# Side chains at the interface of a minibinder and an A/B barrel protein

The target was a stress-response A/B barrel domain-containing protein from Bacillales.

Target sequence: MYEHLVVFRFNEQYKPGNGEQLVQTLLALKDSIPGIVELTAGVNETEETENIHGYTLGLRVTFSDQEALRKYGPHPAHQHFVGLLEGIIENVVVVDYPVF

Starting binder sequence: GSLPRLSEAEAQERLADLYLRLMDARSEEEFRRVAREMLDVAARAAEKIRAGFVIYLGIVLSPRRKEIFMAYARESERRRGLPPSQ

This is the structural model for those sequences.
């Protein structure tokens, strides 16, 4: 299996309620995109507030294999989600690694 | 003359493969070559499919690669007579 971890930092155009819409759109990808074993997403609720660095949304996707992850990128459902980030995204951090 | 339009399925498949080659590019020269090829194919696609890839890449590319890609995307839109997507 292959893990894909993403955390999102938004600019000042990000509004209350955006987080819930983005989370719901992300959660729907599991049923739309082949090769997703498990997907979780959520708004950052850490008590370690000095360690947030502006990253307020998290995503974890477990893929069946690396090929599934590669095909996920250009998938239309994923592109729809990324389109919702236009104008509000400032930065993302991505970590990908194999799981045995 | 204009090139024949691609079906939606063919356009999506070809652009997805070119996306993978674009992301795998190991030099700026290779990136430019693949980006131009990708946008030539996108010019033959339905606008929704073309715009989906252009917006997506405008978000996920690093600043330098985004600048290069978006310059080609604007030139491609101008040749098609379409308004800029950004």
């Amino acid at each position: 299996m292959y893990e894909h971890l993403v955390v999102f930092r938004f600019n000042e155009q990000y509004k209350p309620g955006n987080g819930e819409q983005l989370v719901q759109t992300l959660l729907a990808l599991k049923d739309s995109i082949p090769g997703i074993v498990e997907l979780t997403a959520g708004v950052n609720e850490t008590e370690e507030t000095e360690n947030i660095h502006g990253y307020t949304l998290g995503l974890r996707v477990t893929f069946s294999d690396q090929e599934a992850l590669r095909k996920y990128g250009p998938h239309p459902a994923h592109q729809h989600f990324v389109g919702l980030l236009e104008g509000i995204i400032e930065n993302v951090v991505v970590v990908d690694y194999p799981v045995f | 003359g204009s090139l024949p339009r691609l079906s939606e399925a063919e356009a999506q498949e070809r652009l997805a493969d070119l996306y993978l080659r674009l992301m795998d590019a190991r030099s700026e020269e290779e990136f430019r070559r693949v980006a131009r090829e990708m946008l030539d194919v996108a010019a033959r696609a339905a606008e929704k499919i073309r715009a989906g890839f252009v917006i997506y890449l405008g978000i996920v590319l690093s600043p330098r690669r985004k600048e290069i890609f978006m310059a080609y995307a604007r030139e491609s839109e101008r040749r098609r007579g379409l308004p800029p997507s950004q």

Every structure and binding effect described here was predicted by computation, and none was measured.

## Along the target's surface from Arg70 to Glu86

We began with I59M, in the binder's third helix, where isoleucine rested against the target's Val82 and Glu86. The variant was superior by the score and became the template, the design on which further substitutions were made. Methionine only grazed the target's Val82 and Leu85, but the backbone of binder Phe53 gained a hydrogen bond to target Gln79. Perhaps the unbranched side chain let the helix settle more comfortably.

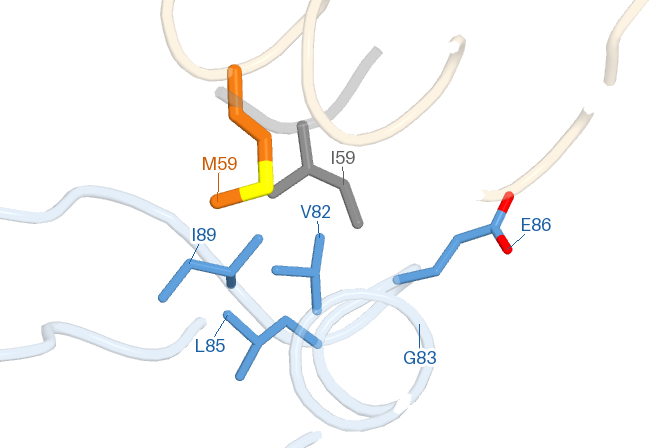
I59M is shown with the old side chain in gray, the new one in orange, and target residues including Val82, Leu85 and Glu86 in blue. Each close-up shows one of several predicted models, with close polar atoms joined by dashes; a bond that most other predictions lack is treated as absent in the text.

Over in the first helix, D24N replaced an aspartate that formed a salt bridge with the target's Arg70. This was expected to reduce affinity sharply, and the binder could no longer be placed reliably. Asparagine has nearly the same shape as aspartate, which pointed to the negative charge as the important feature.

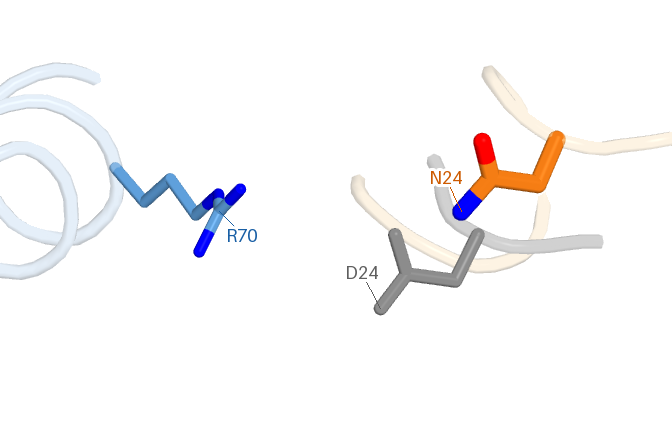
D24N is shown beside the target's Arg70.

F53L altered a third-helix residue whose ring lay against the target's Pro74 while its backbone bonded to Gln79. By the score, this variant was inferior to the template. Leucine kept the hydrogen bond but lost the proline contact. Aromatic faces pair well with proline rings, and a branched aliphatic group was probably a poor stand-in.

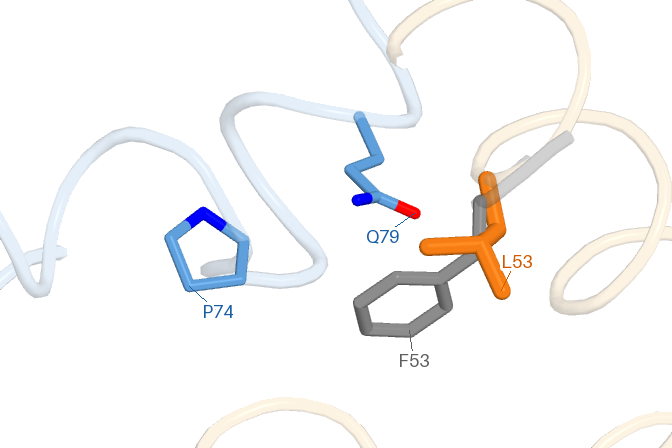
F53L appears with the target's Pro74 and Gln79.

One helical turn along, Y56D exchanged a tyrosine that touched the target's Gly73, His78 and Val82. The substitution was expected to enhance affinity, and it joined Met59 in the template. Aspartate kept the contact with target Val82 and hydrogen-bonded to Gln79. Meanwhile, binder Tyr19 reached target Gly73, and binder Leu20 reached target Pro74. Removing the bulky ring may have let the first helix draw closer.

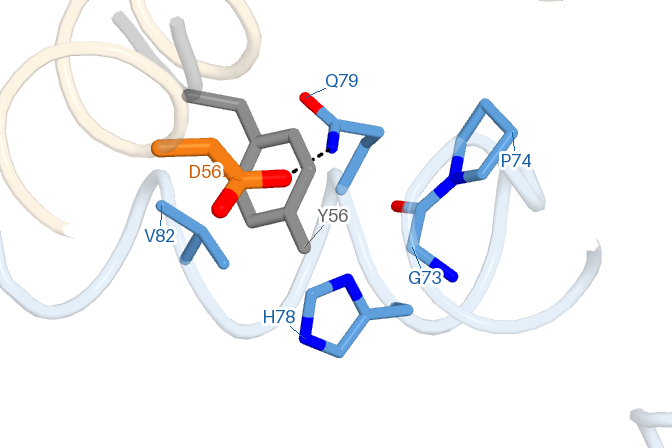
Y56D is drawn among the target's Gly73, His78, Gln79 and Val82.

In this new template, binder Phe53 leaned on both Pro74 and Gln79 of the target, and F53S put serine in its place. The result was far inferior by the score, with no dependable model of the complex. A small hydroxyl side chain presumably could not cover the surface that the ring had buried.

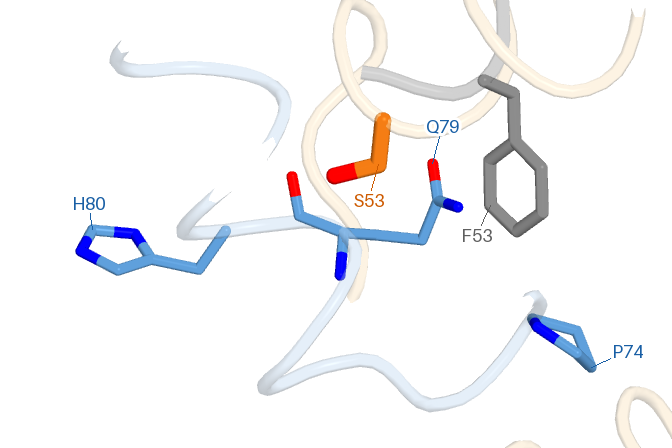
F53S is shown near the target's Pro74, Gln79 and His80.

## Around the target's Gly73, Pro74 and Gln79

Y19Q took us back to the first helix, where tyrosine covered the target's Gly73 and Pro74. A large reduction in affinity was predicted, and the binder's position became uncertain. Glycine leaves the target's backbone exposed, and a flat ring probably suited that patch better than a flexible amide.

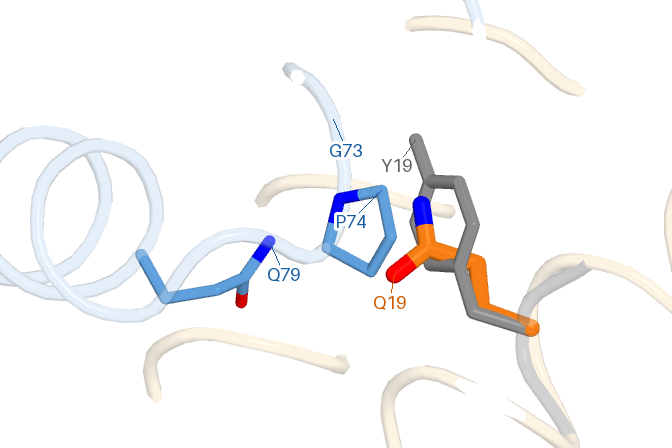
Y19Q is overlaid on the template's pose, with the target's Gly73, Pro74 and Gln79.

F53Q brought glutamine to the third helix, replacing the ring that met the target's Pro74 and Gln79. The score placed it as far inferior. The backbone hydrogen bond to target Gln79 survived, but the packing at this position vanished, and binder Met59 lost contact with target Leu85. The hydrogen bond alone was apparently too little to anchor the helix.

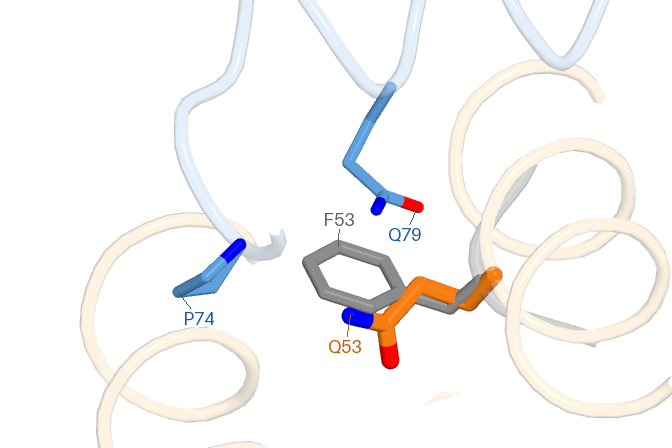
F53Q is pictured with the target's Pro74 and Gln79.

Next door, G52Q added a side chain where glycine had only brushed the target's Gln79, Val82 and Gly83. This was expected to reduce affinity greatly, and no convincing arrangement of the two proteins emerged. Light contact need not mean spare room: the helices probably passed too close here to admit glutamine.

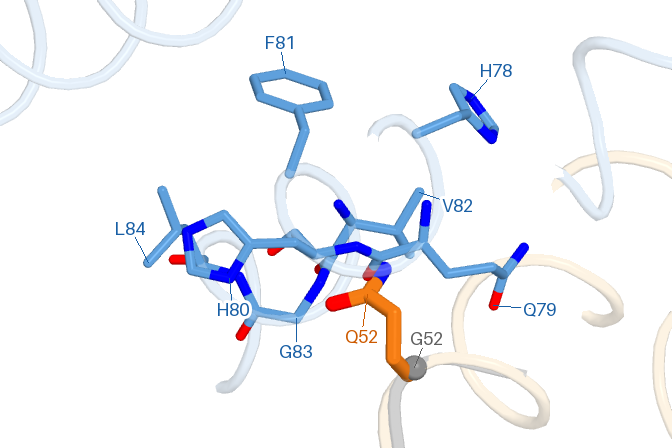
G52Q is superimposed on the template's pose, beside target residues including Gln79, Val82 and Gly83.

Y19L substituted a hydrophobic, nonaromatic residue for the tyrosine over the target's Gly73 and Pro74. It proved far inferior by the score. The binder adopted a different pose, with Leu19 against the target's Pro16, suggesting that hydrophobicity alone could not hold the original arrangement.

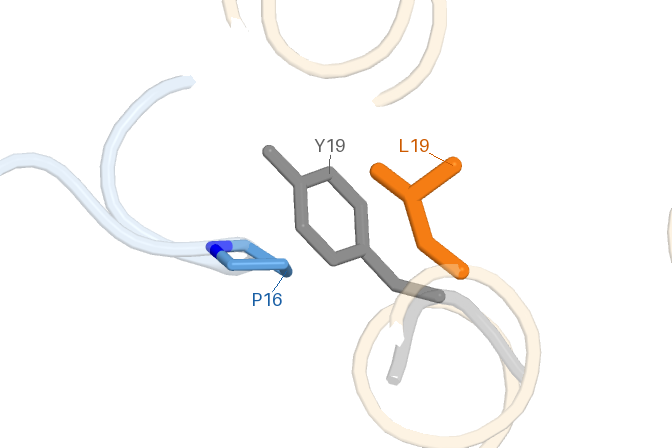
Y19L is shown by the target's Pro16, with the template binder laid onto the new pose.

With Y19A, the same ring on the target's Gly73 and Pro74 gave way to a methyl group. Predicted affinity was greatly reduced, and the modelling did not settle on a trustworthy complex. Alanine is comfortable in helices, so the missing ring was a likelier cause than a disturbed helix.

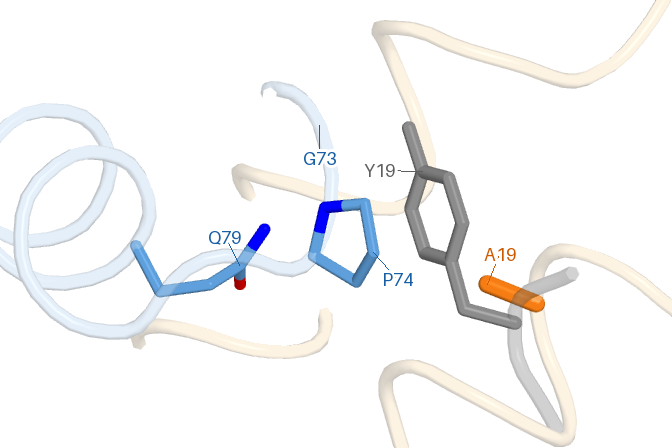
Y19A is overlaid on the template's pose, near the target's Gly73, Pro74 and Gln79.

L20G removed the neighboring first-helix side chain, which spanned the target's Arg70 and Pro74. By the score, the variant was far inferior. Glycine made no lasting contact with the target, although binder Met59 gained one with target Val82. Lost packing and a more flexible helix could both have contributed.

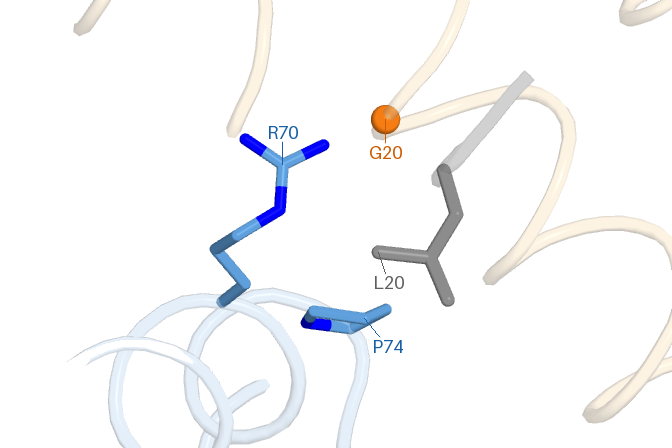
L20G appears alongside the target's Arg70 and Pro74.

Y19N placed a short amide where tyrosine had met the target's Gly73 and Pro74. It too was expected to reduce affinity severely, and it left the binding geometry unresolved. With polar, aliphatic and small replacements all faring badly, the broad ring seemed to be what mattered, though none of them separated its role from that of the hydroxyl.

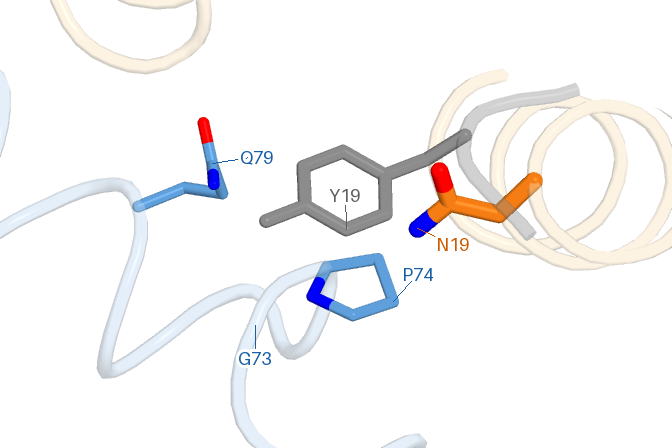
Y19N is laid onto the template's pose, beside the target's Gly73, Pro74 and Gln79.

## The rim and center of the binder's helical face

E47R reversed a charge in the third helix, at a glutamate with no consistent partner on the target. This variant was superior by the score, so Arg47 was carried forward with Asp56 and Met59. The arginine formed a salt bridge with the target's Glu86. Its length and positive charge likely extended the interface to an acidic group that glutamate would have tended to repel.

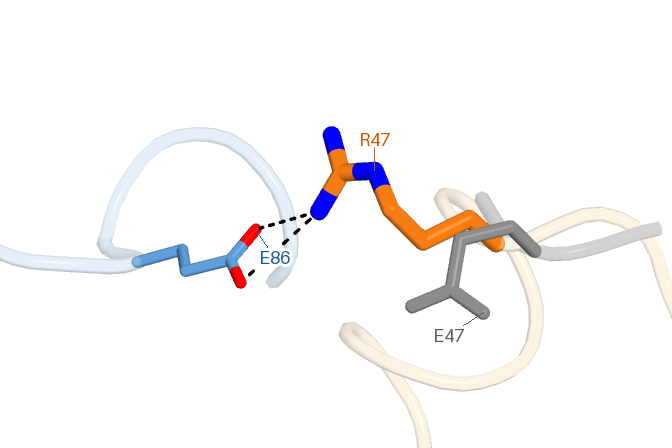
E47R is shown with the target's Glu86.

D56F put a ring where aspartate had hydrogen-bonded to the target's Gln79 and touched Val82. The expected effect was to reduce affinity. Phenylalanine contacted the target's Gly73, His78, Gln79 and Val82, and binder Met59 also reached that valine. However, the hydrogen bond disappeared, binder Tyr19 lost target Gly73, and binder Leu20 lost target Pro74. This mirrored Y56D, supporting the idea that bulk here held the first helix away.

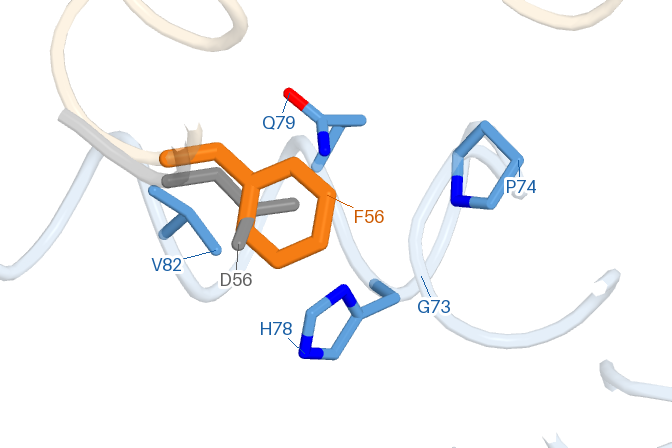
D56F is drawn among the target's Gly73, His78, Gln79 and Val82.

In the first helix, A16E lengthened a side chain that sat against the target's Pro74. Predicted affinity was essentially unchanged, and the template kept alanine. Glutamate touched both Pro74 and Pro76 of the target, but the extra contact may have been offset by the cost of partly burying an unpaired charge.

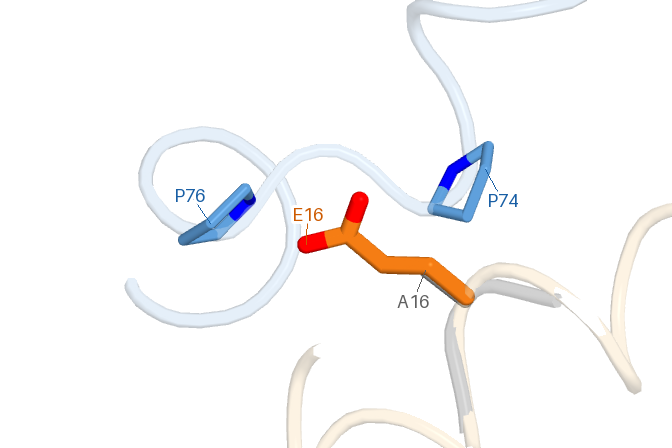
A16E appears with the target's Pro74 and Pro76.

## Beside the target's Glu86

S85L lay in the binder's C-terminal loop, where serine had no stable contact with the target. It was expected to enhance affinity and entered the template. The leucine itself only skimmed target Glu86, but binder Gln86 now nestled against that glutamate and hydrogen-bonded to it through its own backbone. The benefit may therefore have been indirect, arising from a repositioned tail.

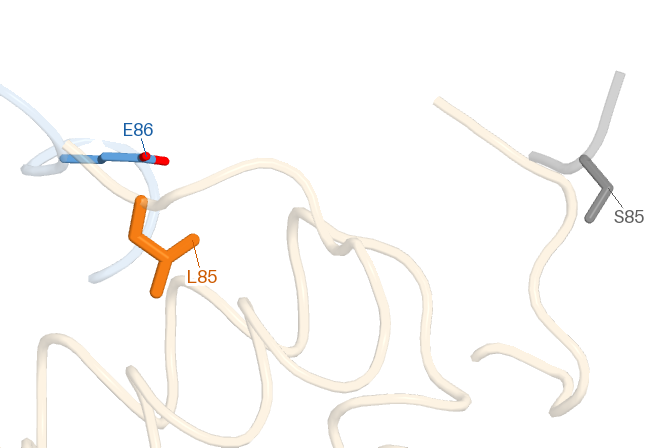
S85L is shown near the target's Glu86, with the previous binder laid onto the new pose.

A51N changed a third-helix alanine that was just within reach of the same target glutamate. The variant came out far inferior by the score. Asparagine made its own hydrogen bond to target Glu86, while binder Gln86 lost both its packing and its hydrogen bond there. The new side chain seemed to have displaced a more valuable interaction.

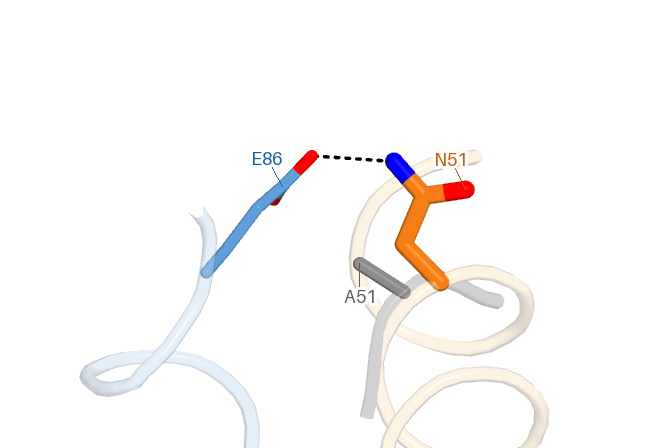
A51N is pictured beside the target's Glu86.

## On either side of the target's Pro74

L20Q introduced an amide where the first-helix leucine lay across the target's Arg70 and Pro74. It was inferior to the template by the score. Glutamine hydrogen-bonded to the backbone of target Arg70 but gave up the packing. Taken with L20G, this suggested that nonpolar bulk was worth more here than a polar link.

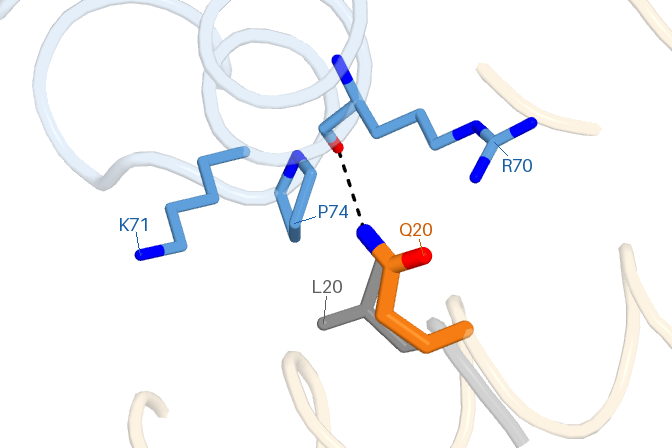
L20Q is shown with the target's Arg70, Lys71 and Pro74.

F53H swapped one aromatic ring for another at the third-helix position facing the target's Pro74 and Gln79. Affinity was expected to be much reduced, and no reliable placement of the binder was found. Histidine is smaller and more polar, so this site appeared to need a large nonpolar face as well as aromatic character.

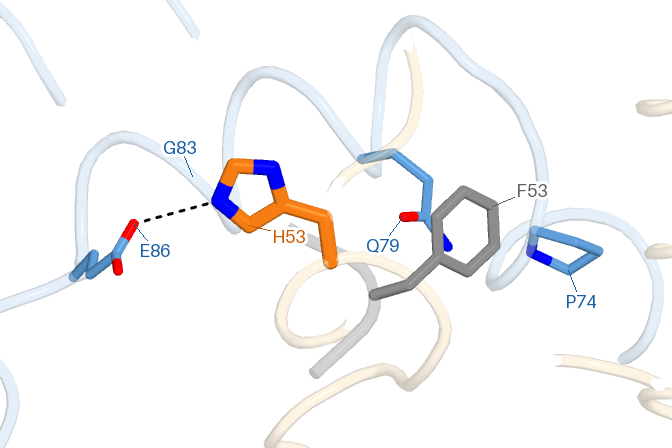
F53H appears among the target's Pro74, Gln79, Gly83 and Glu86.

## The interface as a whole

The best design overall carried E47R+Y56D+I59M+S85L. It was far superior to the starting binder by the score, and its interface was predicted with confidence.

Its sequence was: GSLPRLSEAEAQERLADLYLRLMDARSEEEFRRVAREMLDVAARAARKIRAGFVIDLGMVLSPRRKEIFMAYARESERRRGLPPLQ

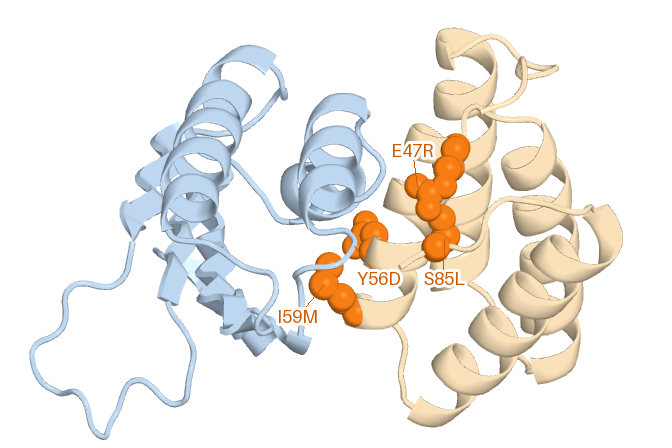
The final complex is shown with the target in pale blue, the binder in pale orange, and the side chains that differ from the start as orange spheres.

So what did this target want from a binder? The predictions favored a largely nonpolar cluster around its Pro74, built from the binder's Tyr19 and Phe53 rings and the aliphatic Leu20. They also favored complementary charges on the flanks, with binder Asp24 facing target Arg70 and binder Arg47 facing target Glu86.

Along the binder's third helix, the preferred residues were small ones at 51 and 52, a short hydrogen-bonding aspartate at 56, and methionine at 59, which in the final model lay against the target's Leu85 and Val92. In the binder's tail, leucine at 85 was favored, possibly for the way it placed Gln86, while binder position 16 accepted either alanine or glutamate.

The predictions argued against shrinking the nonpolar cluster or making it more polar, neutralizing binder Asp24, enlarging binder positions 51 and 52, or putting a ring at 56. They gave little reason to pursue a new contact when it came at the expense of those already holding the two helices and the tail against the target.